Side-chain swaps in a minibinder designed against a TlpA family protein disulfide reductase

The target, a TlpA family protein disulfide reductase from Nocardioidaceae: MPQRPLRLALLALLGTLTLSACGGTTYFDSSVDGRQPALGSGWTKVKPFEITLPTDEPIDDATDPDLTGPLLVNLWASFCTPCKTELPLLAKLAKDGTLAVAGFTRDRSEDKAREALATAGVTYPNWMDNDARVAVALDGRVPINQIPSSALIRDGKVVAVHIGEFKSTKDVLEGLELK

The starting 64-residue minibinder: QYEILREEFARFLAESDPPRAEELYNRYRGEADEIIEQVKDGHYTFKQGLAMLRALVQQIRRRQ

In silico complex, binder last:
Amino acid sequence: MPQRPLRLALLALLGTLTLSACGGTTYFDSSVDGRQPALGSGWTKVKPFEITLPTDEPIDDATDPDLTGPLLVNLWASFCTPCKTELPLLAKLAKDGTLAVAGFTRDRSEDKAREALATAGVTYPNWMDNDARVAVALDGRVPINQIPSSALIRDGKVVAVHIGEFKSTKDVLEGLELK
Amino acid sequence: QYEILREEFARFLAESDPPRAEELYNRYRGEADEIIEQVKDGHYTFKQGLAMLRALVQQIRRRQ
Repeated sequence: MPQRPLRLALLALLGTLTLSACGGTTYFDSSVDGRQPALGSGWTKVKPFEITLPTDEPIDDATDPDLTGPLLVNLWASFCTPCKTELPLLAKLAKDGTLAVAGFTRDRSEDKAREALATAGVTYPNWMDNDARVAVALDGRVPINQIPSSALIRDGKVVAVHIGEFKSTKDVLEGLELK
Repeated sequence: QYEILREEFARFLAESDPPRAEELYNRYRGEADEIIEQVKDGHYTFKQGLAMLRALVQQIRRRQ
């Protein structure tokens, strides 16, 4: 007598979207539901908000990025394996002029950050941010302890976030197609 | 040193939301422990770990 296995579906809890009744535009709004986008959910649109980036600790005299954008802000660390896997993808996009990128590293050691950047071929500007001040400025749209994470800036405003590793340059560029 | 970080996380929650501090501690200690593990592994300094735990409590407050 074959016994049918009873499967307990382990459902990962997904982030909650707050819907606007008029106009049909839907933005993720963490202030309403108290949740963040799920890891691995790709790009998530957010209600646009102004940001000031903490650029007081530049690596190699990096100059403040142009927030007119589009600008990809990338949160990373040299001890983070998925961060290091995606860095060459971002380096390529920045080098060929497809996308401006600004990196903010959680590393405690500037030397370790420099070594990881050099290994990945990164030439776009980076800053030390070991206190996670960019994640704080993102105001609940990314988890404090989740790297890699990224935000897309247009016209001085955060318009989307990406929690987790980019798997390809195509995945990165999908954020540019968001309105 | 690492138990001190967990105790400080609990203290920050008690300062932020006294009625729910124990519930929030039990719910979110996993995220706090991830930060503390980075300090144990030498990736974060103690000061850095403490700053990130404060930031985590601020995020938890917004989630409520």

The site lay mostly on target loops. The binder's second helix met target Asn145, and the following loop lay against target Phe79 and Arg108. Its third helix ran from target Arg106 and Asn130, past Ile144, to Asp139 and Gln36. All structures were predicted, and each effect came from comparing computed interfaces, with nothing measured. Every step was judged against the working design, meaning the best sequence up to that point.

The binder with L56R was predicted to be a far weaker hit than the starting design. Binder Leu56, in the third helix, had only grazed target Ile144, and with arginine no reliable complex emerged. A long, charged side chain probably suited this hydrophobic neighbour poorly. Leucine stayed.

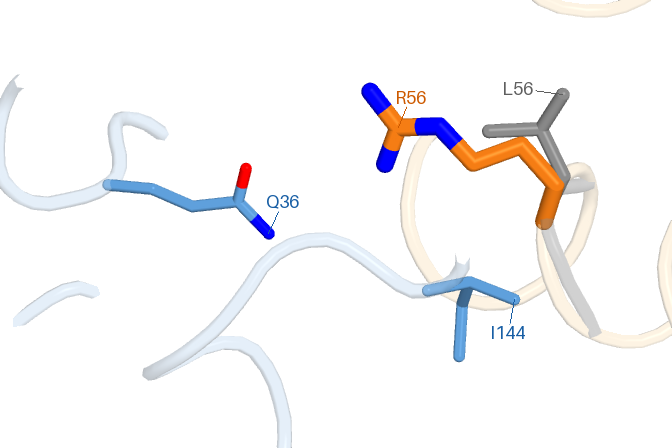
L56R laid onto the earlier pose, with the old side chain gray, the new one orange, and target Gln36 and Ile144 blue. In every panel, a dashed line is a polar contact in that particular model; the text follows the consensus of the predictions, so the two can differ.

One would have expected the variant with H43I and A51Y to bind far more weakly than the working design. Binder His43, in the loop, had rested on target Phe79, and binder Ala51, in the third helix, on target Asp131. The variant could not be placed with confidence and was dropped. Tyrosine may have been too bulky, though either swap could have been responsible.

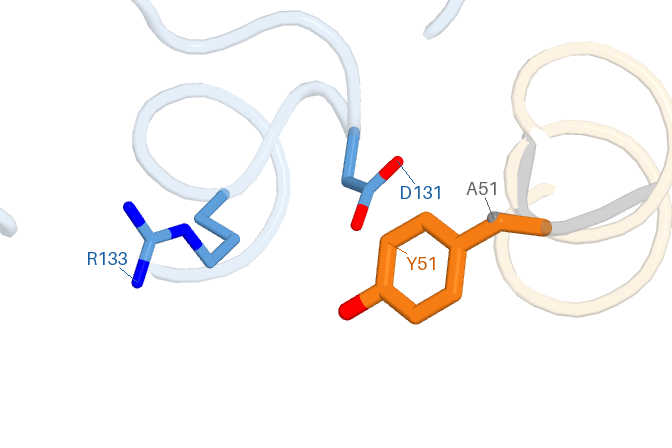
A51Y laid onto the earlier pose, beside target Asp131 and Arg133.

Taken as a set, I35M, T45D and M52Q were predicted to leave binding much less tight. Binder Ile35 had touched target Asn145, binder Thr45 target Arg108, and binder Met52 target Ala132 and Ile144. Although aspartate might have paired with the arginine, no dependable pose resulted, and none of the swaps was kept. A polar glutamine against nonpolar side chains was one possible cause.

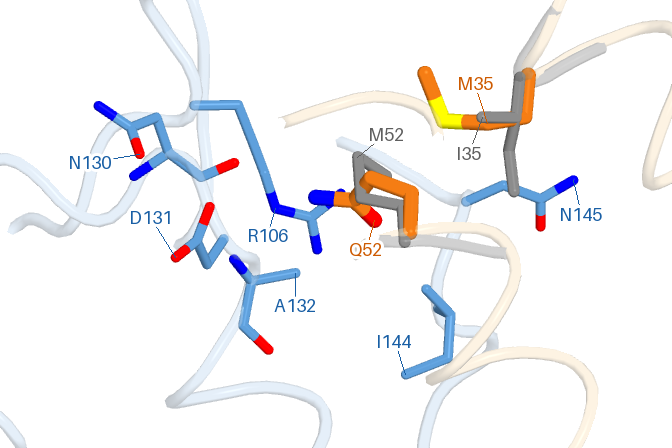
M52Q and I35M laid onto the earlier pose, near target Ala132, Ile144 and Asn145.

The computed consequence of Q38W was weakened binding. Binder Gln38, in the second helix, had scarcely reached target Phe79, whereas tryptophan lay against target Phe79, Asn145 and Ile147. Elsewhere, binder Gln48 gained hydrogen bonds to target Asn130 and Asp131 but lost its bond to the Arg106 backbone, and binder Tyr44 and Thr45 came off target Phe79 and Arg108. The large ring seemed to win its contacts at the loop's expense, and it was not retained.

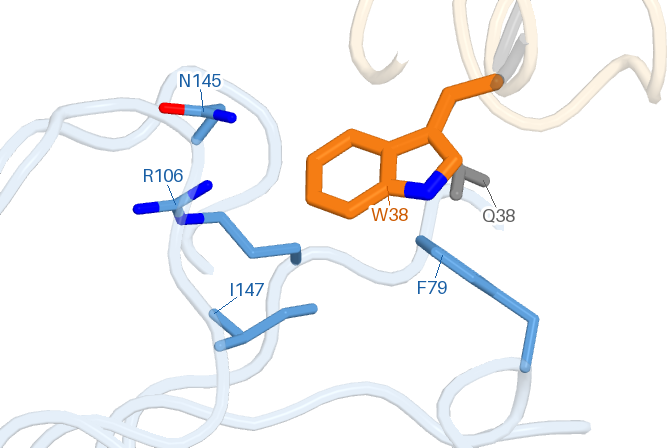
Q38W with the old binder laid onto the new pose, among target Phe79, Arg106, Asn145 and Ile147.

R63L probably improved binding, according to the prediction. Near the end of the third helix, binder Arg63 had touched target Gly34 and hydrogen-bonded to Gln36. Leucine gave up that bond but nestled against target Ser30, Gly34 and Gln36, suggesting that nonpolar packing was worth more here than a flexible polar link. This variant became the working design.

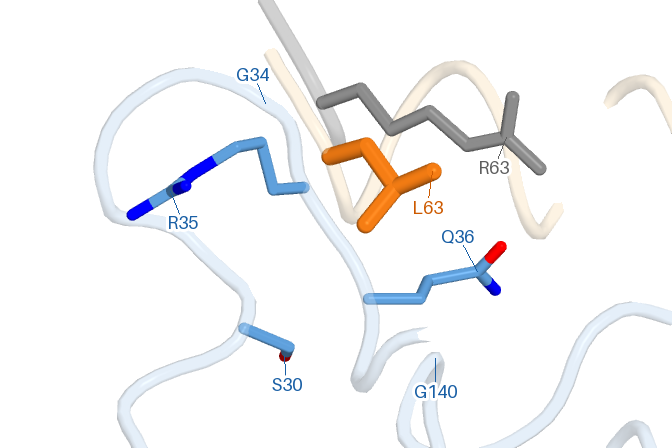
R63L beside target Ser30, Gly34, Arg35 and Gln36.

With H43M, A51G and Q58F in place, the modelled binder plausibly bound far worse. The swaps altered the binder's contacts with target Phe79 and Asp131, along with binder Gln58, which had brushed target Val136. No trustworthy pose was found, and the set was discarded. Glycine can destabilize a helix, but its share of the loss could not be separated.

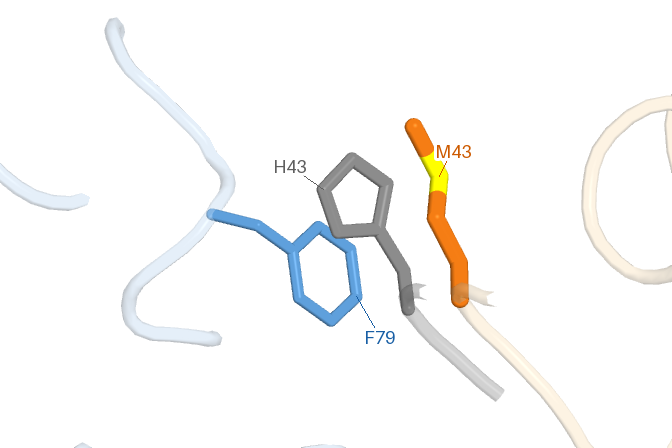
H43M beside target Phe79.

The binder with E31R, M52Q and R62K was a far weaker predicted hit. In the working design, binder Glu31 skimmed target Asn145, binder Met52 lay on target Arg106 and Ala132, and binder Arg62 held target Asp139 through a salt bridge and a backbone hydrogen bond. Lysine preserves the charge but lacks arginine's broad hydrogen-bonding group. The variant had no convincing pose and was rejected, again casting suspicion on M52Q without isolating it.

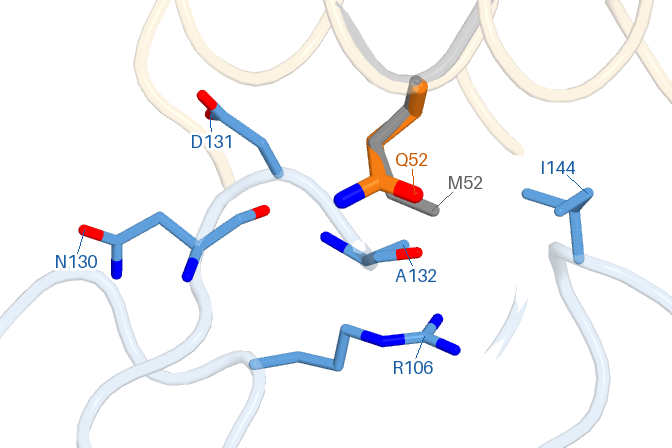
M52Q laid onto the earlier pose, near target Arg106, Ala132 and Ile144.

The variant with Q48K, R62Y and L63N was expected to bind much more weakly. Binder Gln48 had hydrogen-bonded to the backbone of target Arg106 and Asn130, using an amide that, unlike lysine, can both donate and accept. The other swaps removed the charge facing target Asp139 and the leucine facing target Gln36. Any of these losses might have explained the lack of a credible complex, and the working design stood.

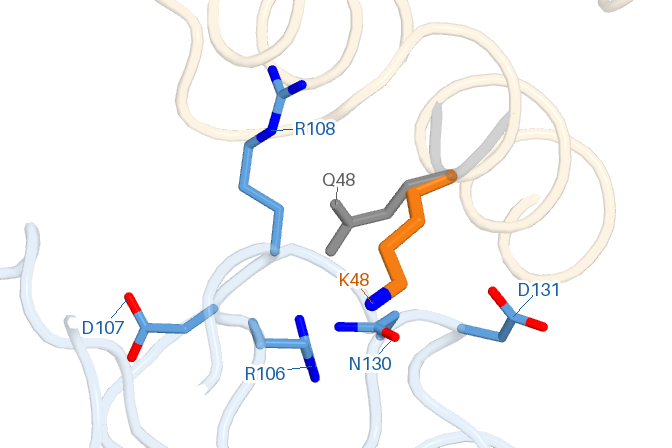
Q48K laid onto the earlier pose, near target Arg106, Arg108 and Asn130.

Taken together, M52F, R62F and L63A may well have loosened binding, as modelled. Binder Phe52 settled against target Asp131, Ala132 and Ile144, but binder Phe62 and Ala63 made no lasting contact. The pose shifted, giving binder Tyr44 a hydrogen bond to target Arg106 while binder Gln48 lost its own. The new contacts apparently did not make up for those lost along the third helix, and the swaps were set aside.

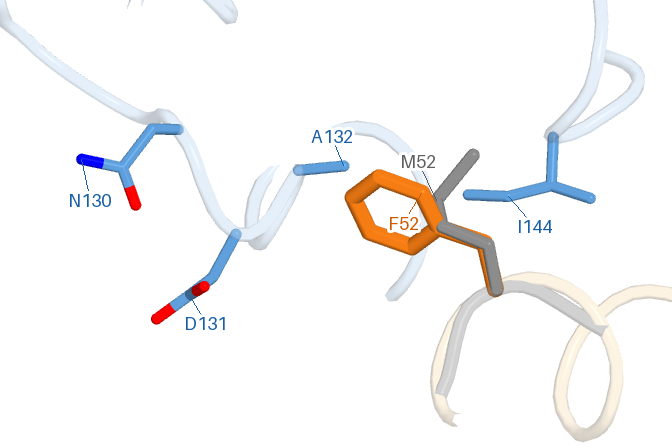
M52F with the old binder laid onto the new pose, near target Asp131, Ala132 and Ile144.

The predicted consequence of H43Y was greatly weakened binding. Tyrosine still lay on target Phe79, as histidine had, but the binder moved and its Met52 left target Ala132. The larger ring may have fitted only by displacing the rest of the interface. Histidine remained.

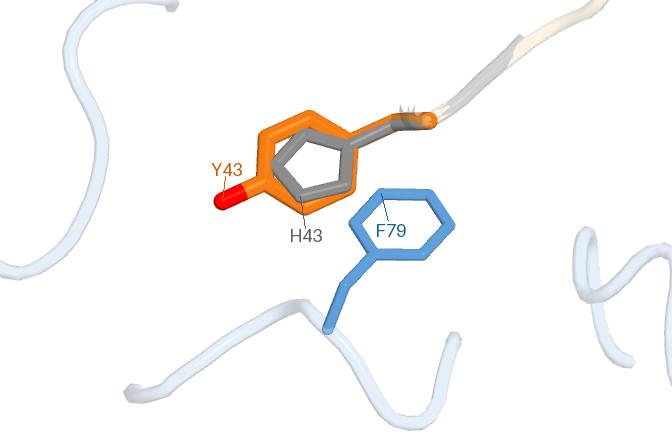
H43Y with the old binder laid onto the new pose, beside target Phe79.

Q38E with L63V probably impaired binding severely, by the computed comparison. Binder Glu38 reached target Phe79 as faintly as glutamine had, while binder Val63 kept target Ser30 but lost Gly34 and Gln36. Valine's shorter reach was a likely factor, although the added negative charge could also have mattered. Neither swap was adopted.

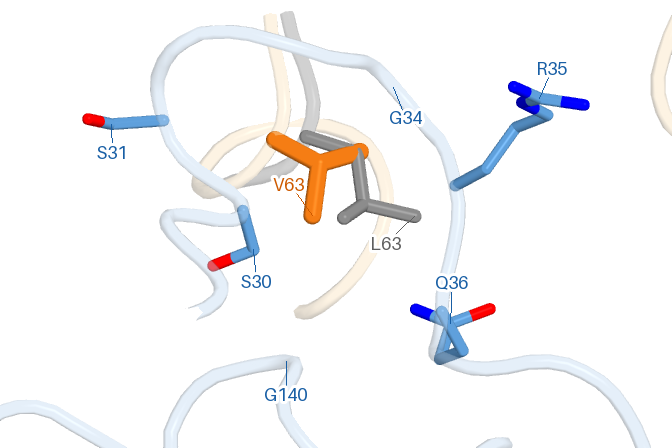
L63V near target Ser30, Gly34 and Gln36.

With P19D and Q38H in place, the binder plausibly bound better in the prediction. Binder position 19, in a loop, had no stable target contact before or after. Binder His38 turned a glancing touch on target Phe79 into real packing, perhaps because a small ring could meet it without the disturbance seen with tryptophan. The credit could not be divided, and both swaps entered the working design.

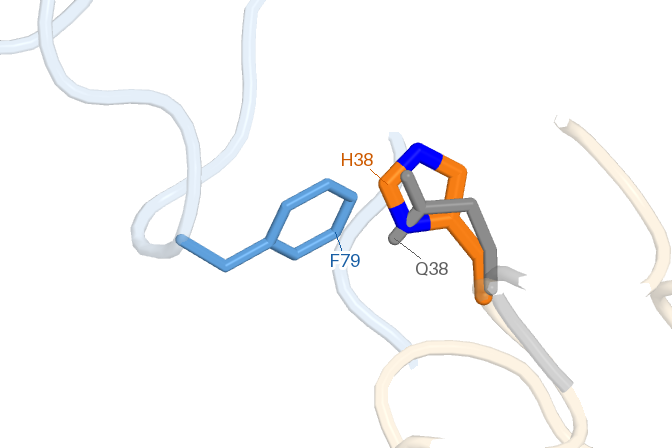
Q38H beside target Phe79.

The binder with N26R was predicted to be a hit comparable to the working design. Neither side chain at this second-helix position engaged the target consistently, which likely explained the indifference. Asparagine was kept.

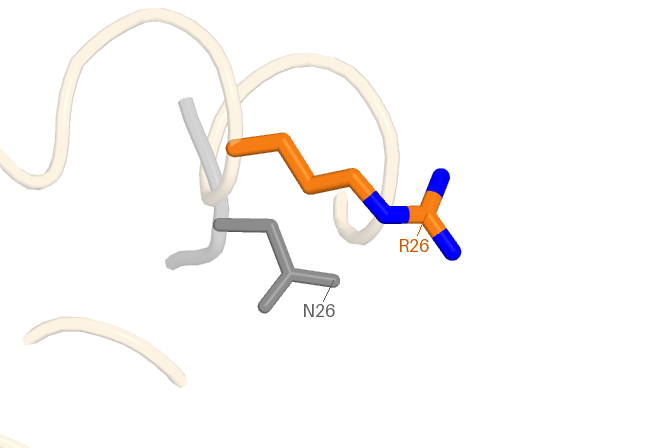
N26R, with no target residue near enough to be drawn.

One would have expected the variant with H43N, M52V and Q59N to bind more tightly. Binder Asn43 stayed on target Phe79, while binder Val52 only brushed the patch that methionine had covered. Binder Gln59 had hydrogen-bonded to target Gln36 and the backbone of Val142 and Ile144; asparagine bonded to the backbone of target Gly140 and Val142 and still leaned on Ile144. Binder Tyr44 also gained a hydrogen bond to target Arg106, and binder Gln48 and Leu56 closed onto target Arg108 and Ile144, respectively. Shorter side chains may have allowed closer seating, though none was tested alone. All three were carried forward.

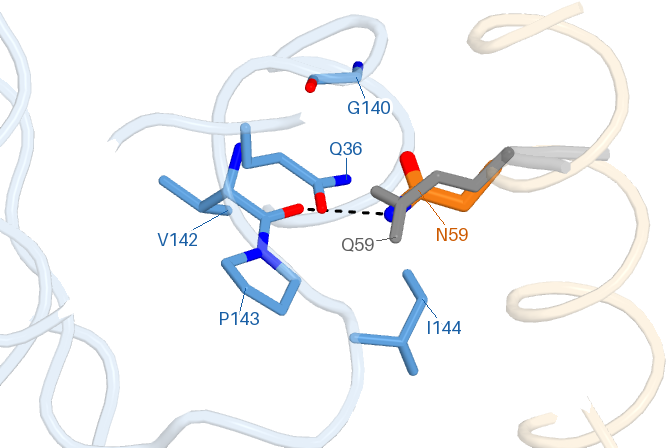
Q59N among target Gln36, Gly140, Val142 and Ile144.

N43S probably impaired binding greatly, as computed. Binder Asn43 had rested on target Phe79, and with serine the binder found no reliable placement. Serine may have been too short to cover the ring, or may have changed the loop's shape. The swap was rejected.

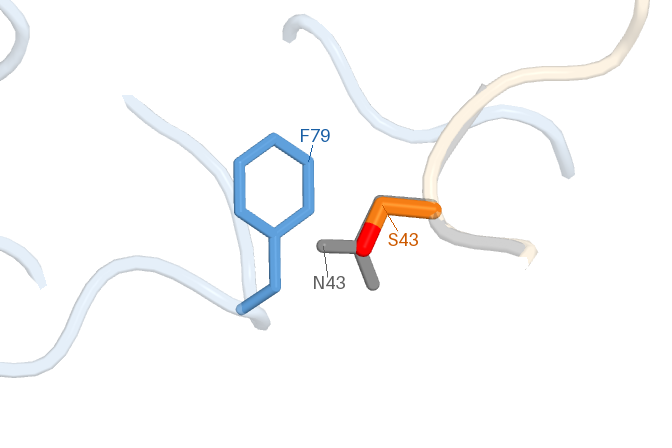
N43S laid onto the earlier pose, beside target Phe79.

The best design carried P19D, Q38H, H43N, M52V, Q59N and R63L, and was predicted to bind far better than the start, with a confidently modelled interface: QYEILREEFARFLAESDPDRAEELYNRYRGEADEIIEHVKDGNYTFKQGLAVLRALVQNIRRLQ

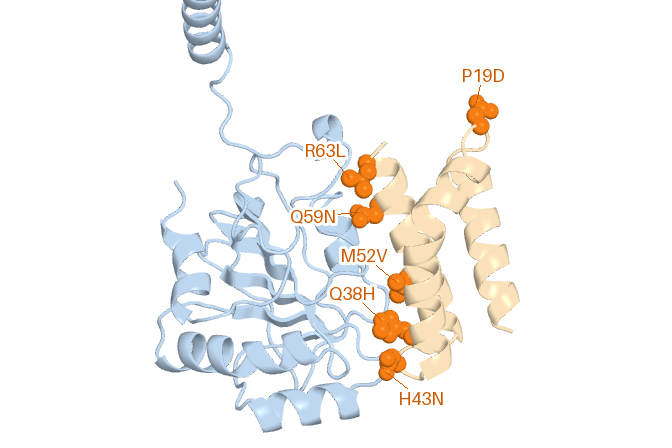
The final complex, with the target pale blue, the binder pale orange, and side chains that differ from the start as orange spheres.

Overall, the predictions favored a third helix that met the target's backbone with amides, binder Gln48 at target Arg106 and Asn130 and binder Asn59 at target Gly140 and Val142. Around these sat modest nonpolar binder residues, Ala51, Val52, Ala55 and Leu56, the last two covering target Ile144. At the helix end, the favored designs paired binder Arg62 with target Asp139 and laid binder Leu63 along target Gly34 to Gln36. Target Phe79 was best served by medium-sized side chains, histidine at binder position 38 and asparagine or histidine at 43. Binder Tyr44 and Thr45 engaged target Arg106 and Arg108, and binder Glu31, Glu34 and Ile35 held target Asn145.

The predictions disfavored arginine at binder position 56, tryptophan at 38, and tyrosine or serine at 43. Less certainly, since these came only in combination, they argued against glutamine at 52, smaller residues than leucine at 63, and replacing binder Gln48, Ala51 or Arg62.